Researcher: A phenylalanine sits among tyrosines on the helical surface of this target, an ORF6C domain-containing protein from Bacillales. The binder is a nanobody, numbered sequentially rather than by an antibody scheme.

Target: MGVEQETLHLGEQRRIQKAIAGKVYELESNPAVHPELFKKLYREIKSRFEVSTYKEVKREDLQEVIRYIEGWAPRKVS

Starting nanobody: EVQLVESGGGVVQPGGSLRLSCVASRIISLDYPMAWYRQTPGNQRDWLATITFDGTAFYADSVKGRFTVSRDNAKNTVYLQMNSLRPEDTALYYCRDLEEFYWGQGTLVTVSS

Folding the sequences together gives this model.
Amino acid sequence: MGVEQETLHLGEQRRIQKAIAGKVYELESNPAVHPELFKKLYREIKSRFEVSTYKEVKREDLQEVIRYIEGWAPRKVS
Amino acid sequence: EVQLVESGGGVVQPGGSLRLSCVASRIISLDYPMAWYRQTPGNQRDWLATITFDGTAFYADSVKGRFTVSRDNAKNTVYLQMNSLRPEDTALYYCRDLEEFYWGQGTLVTVSS
């Protein structure tokens, strides 16, 4: 019996938000740059997990999303 | 379709205070990051403040100590309290959703004698 159709509960959504904020703070100490980092990270999560908002990530994928965020760095093309 | 709506702007004397509000009519979650910006004619929008999911706030040096950002989860509203206003604070003020990064129409603050 599969129950993995459920979306994230509020606590799980908050865990993702904590991971995102923590990663942004880790990557950049200048808060003027944080809005751009937030934008890129949210966009890349949505693209990687094929969702329109982080809240649509399946509960079964929660740990993979967290690991993705923890290993994330913005792409720089030179 | 649904946008952020800023309000609370007006005309105030130097040294005065105003409180701006930003309401999102379609916010499903109260824990996404929000930011405030301002713009004067002919210039780029300047970042002022960011508030994150847990209420942690960051400020540009130009407003640190005078402006305070806060949020009210029950009303899906983010606020910018502006104290000790100066003529150079005259601008159109915008809030932004840092997940989707859309702009609203803004609310005008005029600081003049």

Modeller: That residue is the target's F38, which the binder's P33 and L98 lie against. Every structure and effect here is predicted, with no binding measurements behind it. Each trial alters the parent, meaning the best design so far.

Researcher: What follows from D to I at position 31, F to L at position 53 and F to T at position 101?

Modeller: Predicted affinity falls sharply. In the parent, D31 in CDR1 hydrogen-bonds to the target's Y54, F53 in CDR2 rests on its Q17 and K18, and F101 in CDR3 covers its P35 and K39. Isoleucine cannot form that bond and both rings are gone, but the variant has no reliable placement to inspect.

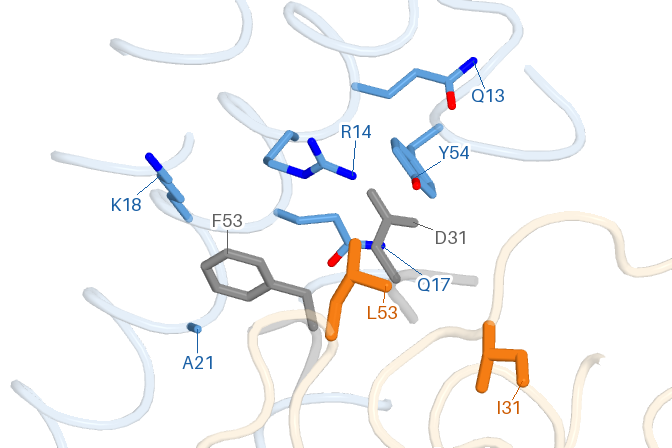
D to I at position 31 and F to L at position 53, overlaid on the parent's pose near target Q17, K18 and Y54, with old side chains gray, new ones orange and target residues blue. Dashes in these pictures mark polar contacts in a single prediction; the text follows the consensus of the predictions, so the two can differ.

Researcher: And S to Y at position 29, P to M at position 33 and F to W at position 53?

Modeller: This is expected to be a weaker binder. Methionine keeps the target's F38 but loses Y42, and tryptophan leaves its Q17 and K18 for R14. The binder's Y29 only grazes target K55. The larger side chains seem to fit less well.

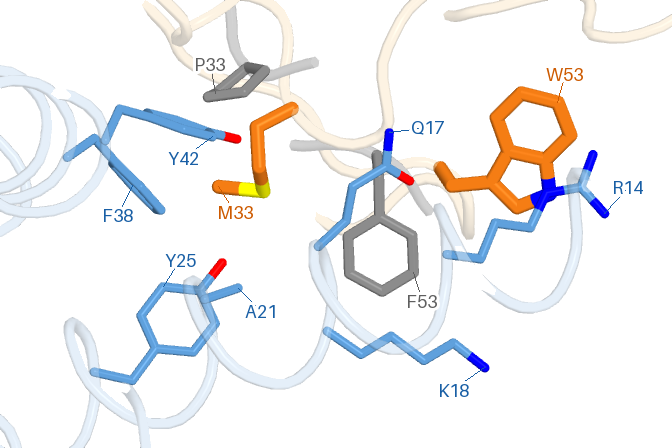
P to M at position 33 and F to W at position 53, with target R14, F38 and Y42.

Researcher: Take S to T at position 29, Y to L at position 32 and T to L at position 52.

Modeller: Predicted affinity is about the same. The binder's L32 settles against target Y42 and Y54, firmer contact than its tyrosine made. However, T29 loses serine's faint contacts, and L52, like the threonine, only skims the target.

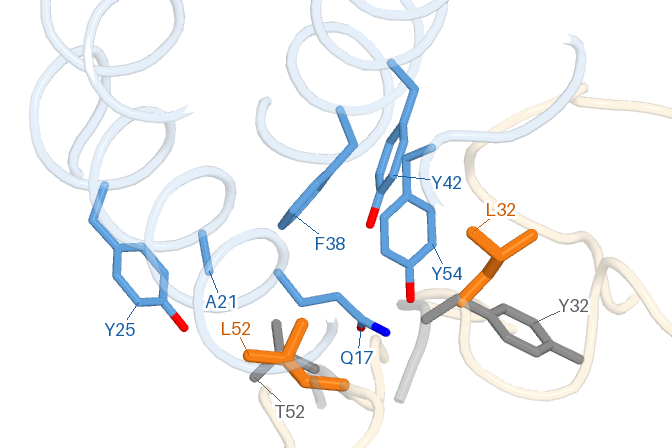
Y to L at position 32 and T to L at position 52, with target F38, Y42 and Y54.

Researcher: What about F to H at position 53, Y to R at position 59 and L to T at position 98?

Modeller: Predicted affinity is far lower. Histidine hydrogen-bonds to the target's Q17 but gives up K18, threonine keeps its P35 but not F38, and arginine loses a faint touch on its P31. The binder shifts, pulling its E99 off target Y42 and T53, which may outweigh the contacts gained.

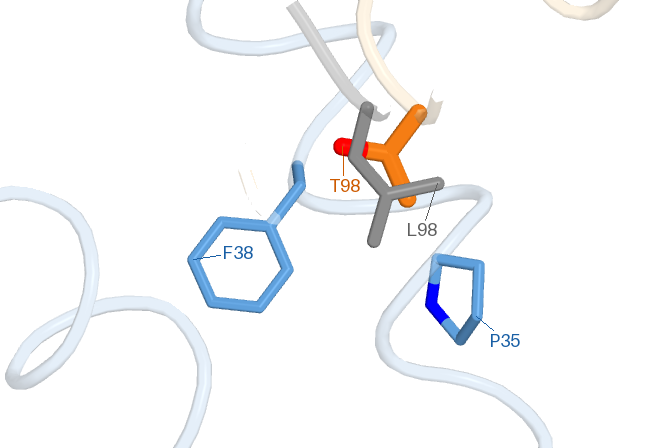
L to T at position 98, beside target P35 and F38.

Researcher: Suppose we use S to E at position 29, P to H at position 33 and L to Y at position 98.

Modeller: Predicted affinity drops steeply, and no dependable pose emerges. The binder's S29 was peripheral, but P33 and L98 both met the target's F38. Bulkier, more polar rings may crowd that patch.

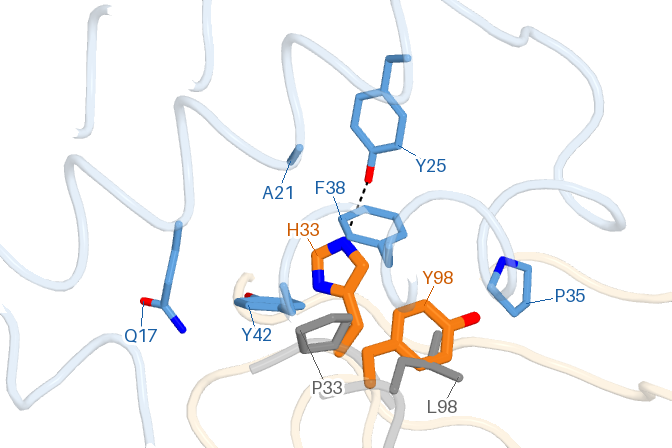
L to Y at position 98 and P to H at position 33, around target P35, F38 and Y42.

Researcher: How about Y to M at position 32, T to E at position 52 and F to L at position 58?

Modeller: Expect a much weaker binder, with its placement uncertain. The parent's Y32 makes little contact, while its F58 lies against target Y25 and P31. Glutamate at 52 would bring charge beside the target's Y25 and F38, plausibly a poor match.

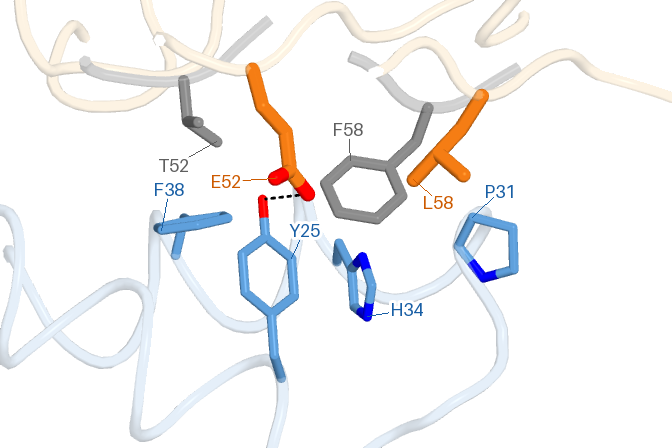
F to L at position 58 and T to E at position 52, near target Y25, P31 and F38.

Researcher: Consider P to I at position 33, T to I at position 52 and F to L at position 53.

Modeller: Predicted affinity is again much lower, with no trustworthy pose. The binder loses the proline that met target F38 and Y42 and the ring that met Q17 and K18. The effect of isoleucine at 52 cannot be separated from those losses.

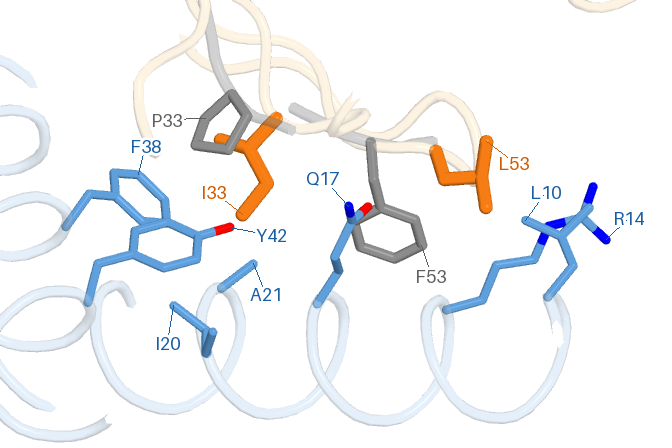
F to L at position 53 and P to I at position 33, with target Q17, F38 and Y42.

Researcher: What of S to D at position 29, T to I at position 52 and F to G at position 101?

Modeller: Predicted affinity rises, and this becomes the parent. Aspartate turns a faint contact into a salt bridge with the target's K55, and isoleucine presses a nonpolar surface against its F38. Glycine surrenders the packing on target P35 and K39, while the binder's R96 gains a salt bridge to target E36. Any of these may contribute.

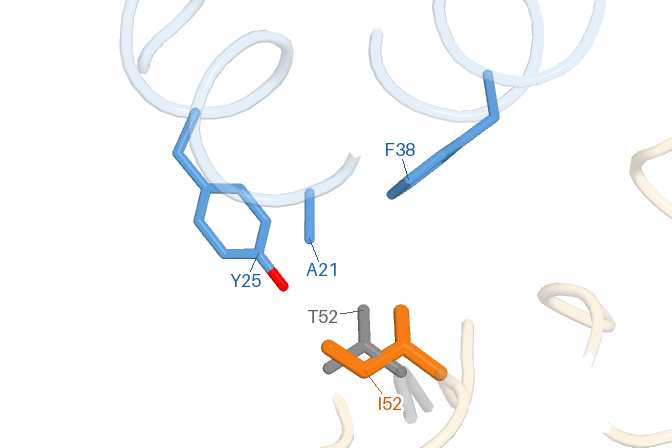
T to I at position 52, beside target A21, Y25 and F38.

Researcher: Then R to Y at position 96, E to Q at position 99 and G to Y at position 101?

Modeller: That is expected to be a far weaker binder. Salt bridges to the target's E36 and K46 disappear, as does the backbone hydrogen bond from binder L98 to target K39. The new Y101 reaches target K39 and R43, apparently without compensating.

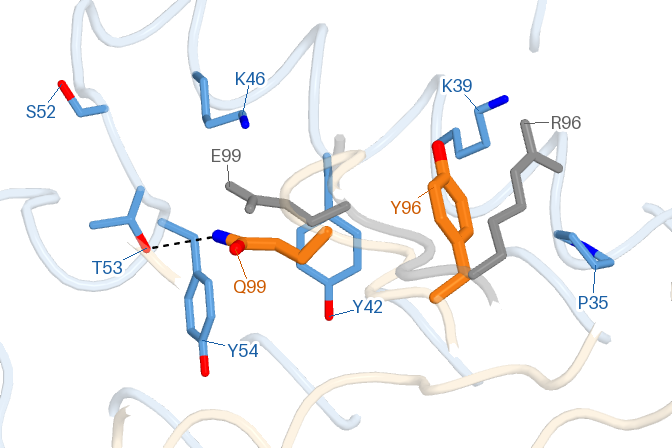
E to Q at position 99 and R to Y at position 96, with target K39, Y42 and K46.

Researcher: What happens with Y to A at position 32, F to N at position 58 and L to A at position 98?

Modeller: The result is expected to be a stronger binder, and all three replacements carry forward. Position 32 lets go of target T53 and Y54, 58 loosens on Y25 and P31, and 98 releases F38 while keeping P35 and the backbone bond to K39. The binder's framework W47 gains target P35. Smaller side chains may allow better seating, though the contacts hardly explain the gain.

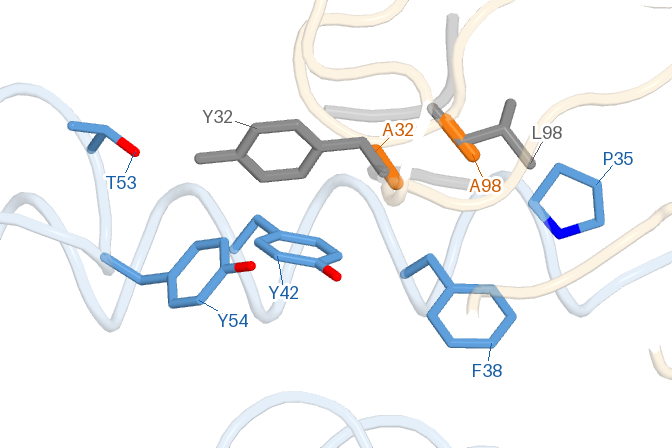
L to A at position 98 and Y to A at position 32, near target P35, F38 and Y54.

Researcher: And D to S at position 29, T to P at position 50 and N to Q at position 58?

Modeller: Predicted affinity falls a long way. Glutamine lies more firmly on target Y25 and P31, but salt bridges to K55 and K46 go, and the binder's W47 and A98 leave target P35. Proline at 50 loses a light touch there and may distort its strand.

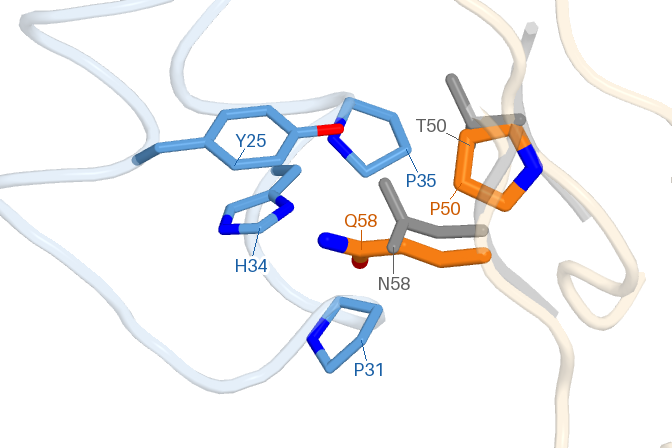
N to Q at position 58 and T to P at position 50, with target Y25, P31 and P35.

Researcher: Take D to G at position 29, I to Y at position 52 and R to Y at position 96.

Modeller: Predicted affinity is essentially unchanged. Salt bridges to the target's K55 and E36 vanish. The binder's Y52 keeps target Y25 and F38 and adds a hydrogen bond to H34, while its Y96 lies on target P35. These gains may offset the losses.

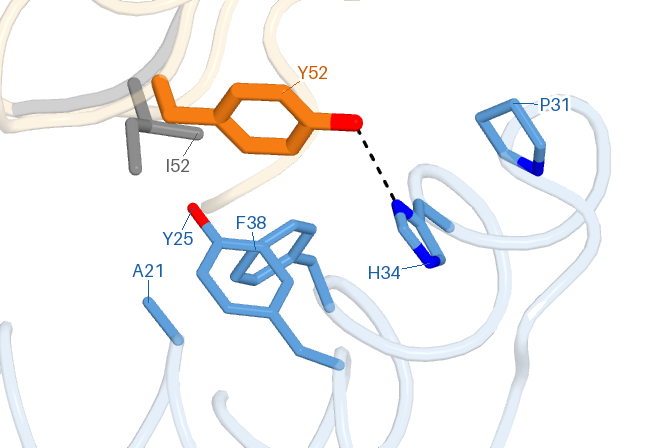
I to Y at position 52, among target Y25, H34 and F38.

Researcher: What about D to G at position 29, A to R at position 35 and I to S at position 52?

Modeller: Predicted affinity is much lower, and the pose is unresolved. The same glycine was just tolerated, so suspicion falls on the others. Serine is probably too small and polar for target Y25 and F38, and arginine may not fit where alanine brushed target P35.

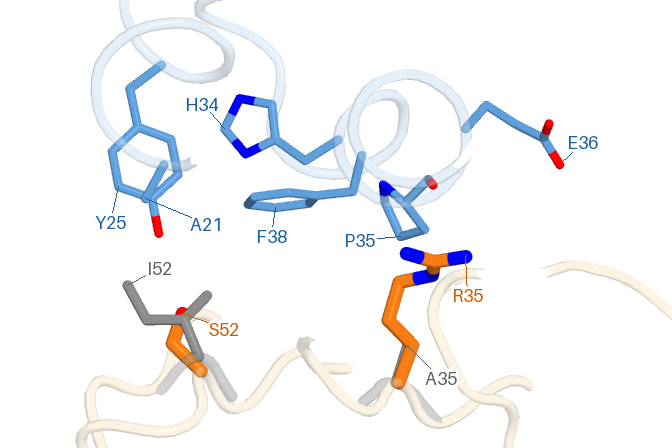
I to S at position 52 and A to R at position 35, overlaid on the parent's pose near target Y25, P35 and F38.

Researcher: How do D to G at position 31, F to L at position 53 and G to E at position 101 fare?

Modeller: Predicted affinity falls. Glycine forfeits a salt bridge with target R14 and a hydrogen bond to Q17, and leucine misses K18. Glutamate pairs with the target's R43, but the binder's R96 loses target E36 and its A98 loses P35 and K39, so CDR3 seems to sit differently.

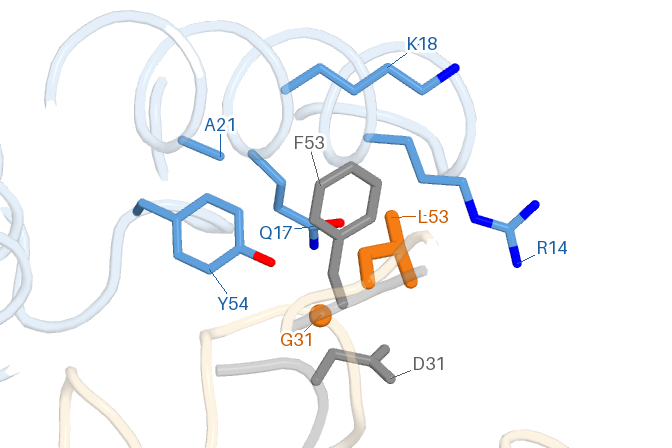
F to L at position 53 and D to G at position 31, with target R14, Q17 and K18.

Researcher: Suppose D to F at position 29, A to T at position 32 and A to L at position 98.

Modeller: Predicted affinity holds roughly level. Phenylalanine cannot keep the salt bridge to target K55, but threonine gains its Y54 and leucine regains its F38, perhaps an even exchange.

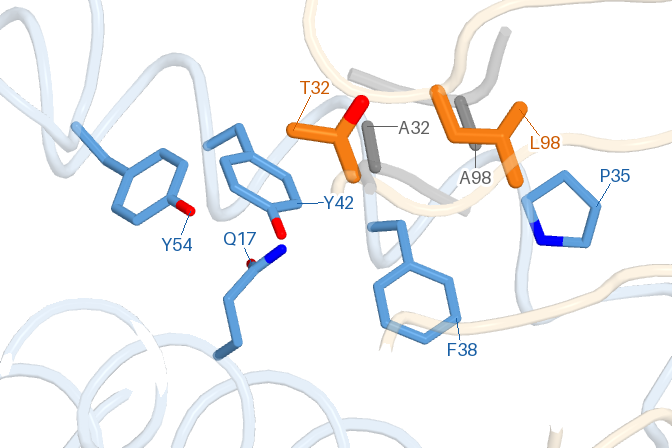
A to L at position 98 and A to T at position 32, near target F38, Y42 and Y54.

Researcher: And I to V at position 28, L to R at position 30 and M to K at position 34?

Modeller: Predicted affinity is higher, making this the parent. None of these CDR1 positions steadily contacts the target, before or after. Nearby, the binder's D31 gains a salt bridge with target K55 and now bonds to Q17 through its side chain. An indirect effect on loop shape is plausible.

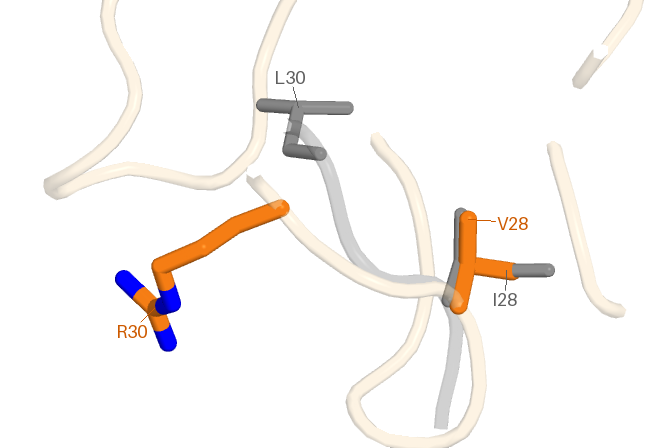
I to V at position 28 and L to R at position 30, with no target residue close enough to draw.

Researcher: What about A to S at position 35, T to D at position 50 and E to N at position 99?

Modeller: Expect a far weaker binder. Asparagine keeps target Y42 but reduces the K46 salt bridge to a hydrogen bond. Serine loses alanine's touch on target P35, and aspartate puts charge near Y25 and F38, probably unfavorably. The binder's D31 also leaves target Q17.

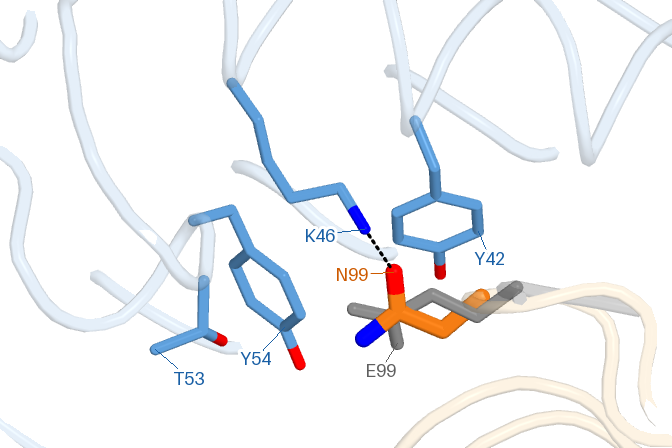
E to N at position 99, beside target Y42 and K46.

Researcher: Which design is best overall?

Modeller: The one from the trial at positions 28, 30 and 34, which also inherits D29, A32, I52, N58, A98 and G101. Its modelled interface is confident, and its predicted affinity is far higher than at the start.

Final nanobody: EVQLVESGGGVVQPGGSLRLSCVASRIVDRDAPKAWYRQTPGNQRDWLATIIFDGTANYADSVKGRFTVSRDNAKNTVYLQMNSLRPEDTALYYCRDAEEGYWGQGTLVTVSS

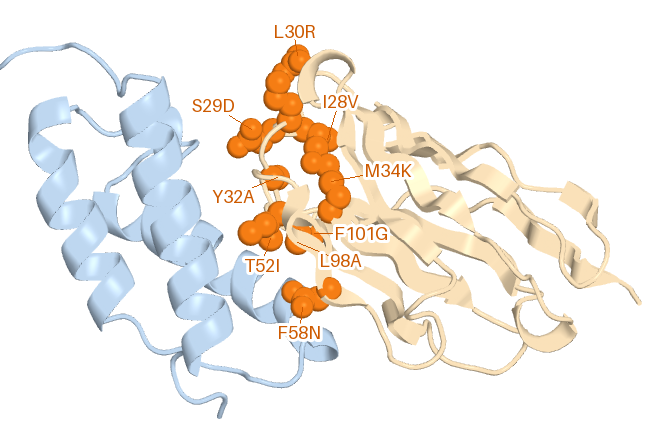
The final complex, with the target pale blue, the binder pale orange and side chains that differ from the start as orange spheres.

Researcher: What does this target want from a binder?

Modeller: The predictions favor a nonpolar core bordered by complementary charges. In the core, the binder's P33 meets target F38 and Y42, a sizeable residue such as I52 covers Y25 and F38, and F53 rests on R14, Q17 and K18. Its W47 and A98 meet target P35, with leucine also tolerated at 98.

Around that, acidic binder residues D31, E99 and E100 answer the target's R14, K55 and K46. The salt bridges from binder D29 and R96 appear exchangeable for other contacts, and positions 32, 58 and 101 need no aromatic ring.

The predictions disfavor replacing the binder's P33 or F53, removing the charge at 31 or 99, putting serine or glutamate at 52, and disturbing 35 or 50. Since replacements always come in groups, each of these preferences remains an inference.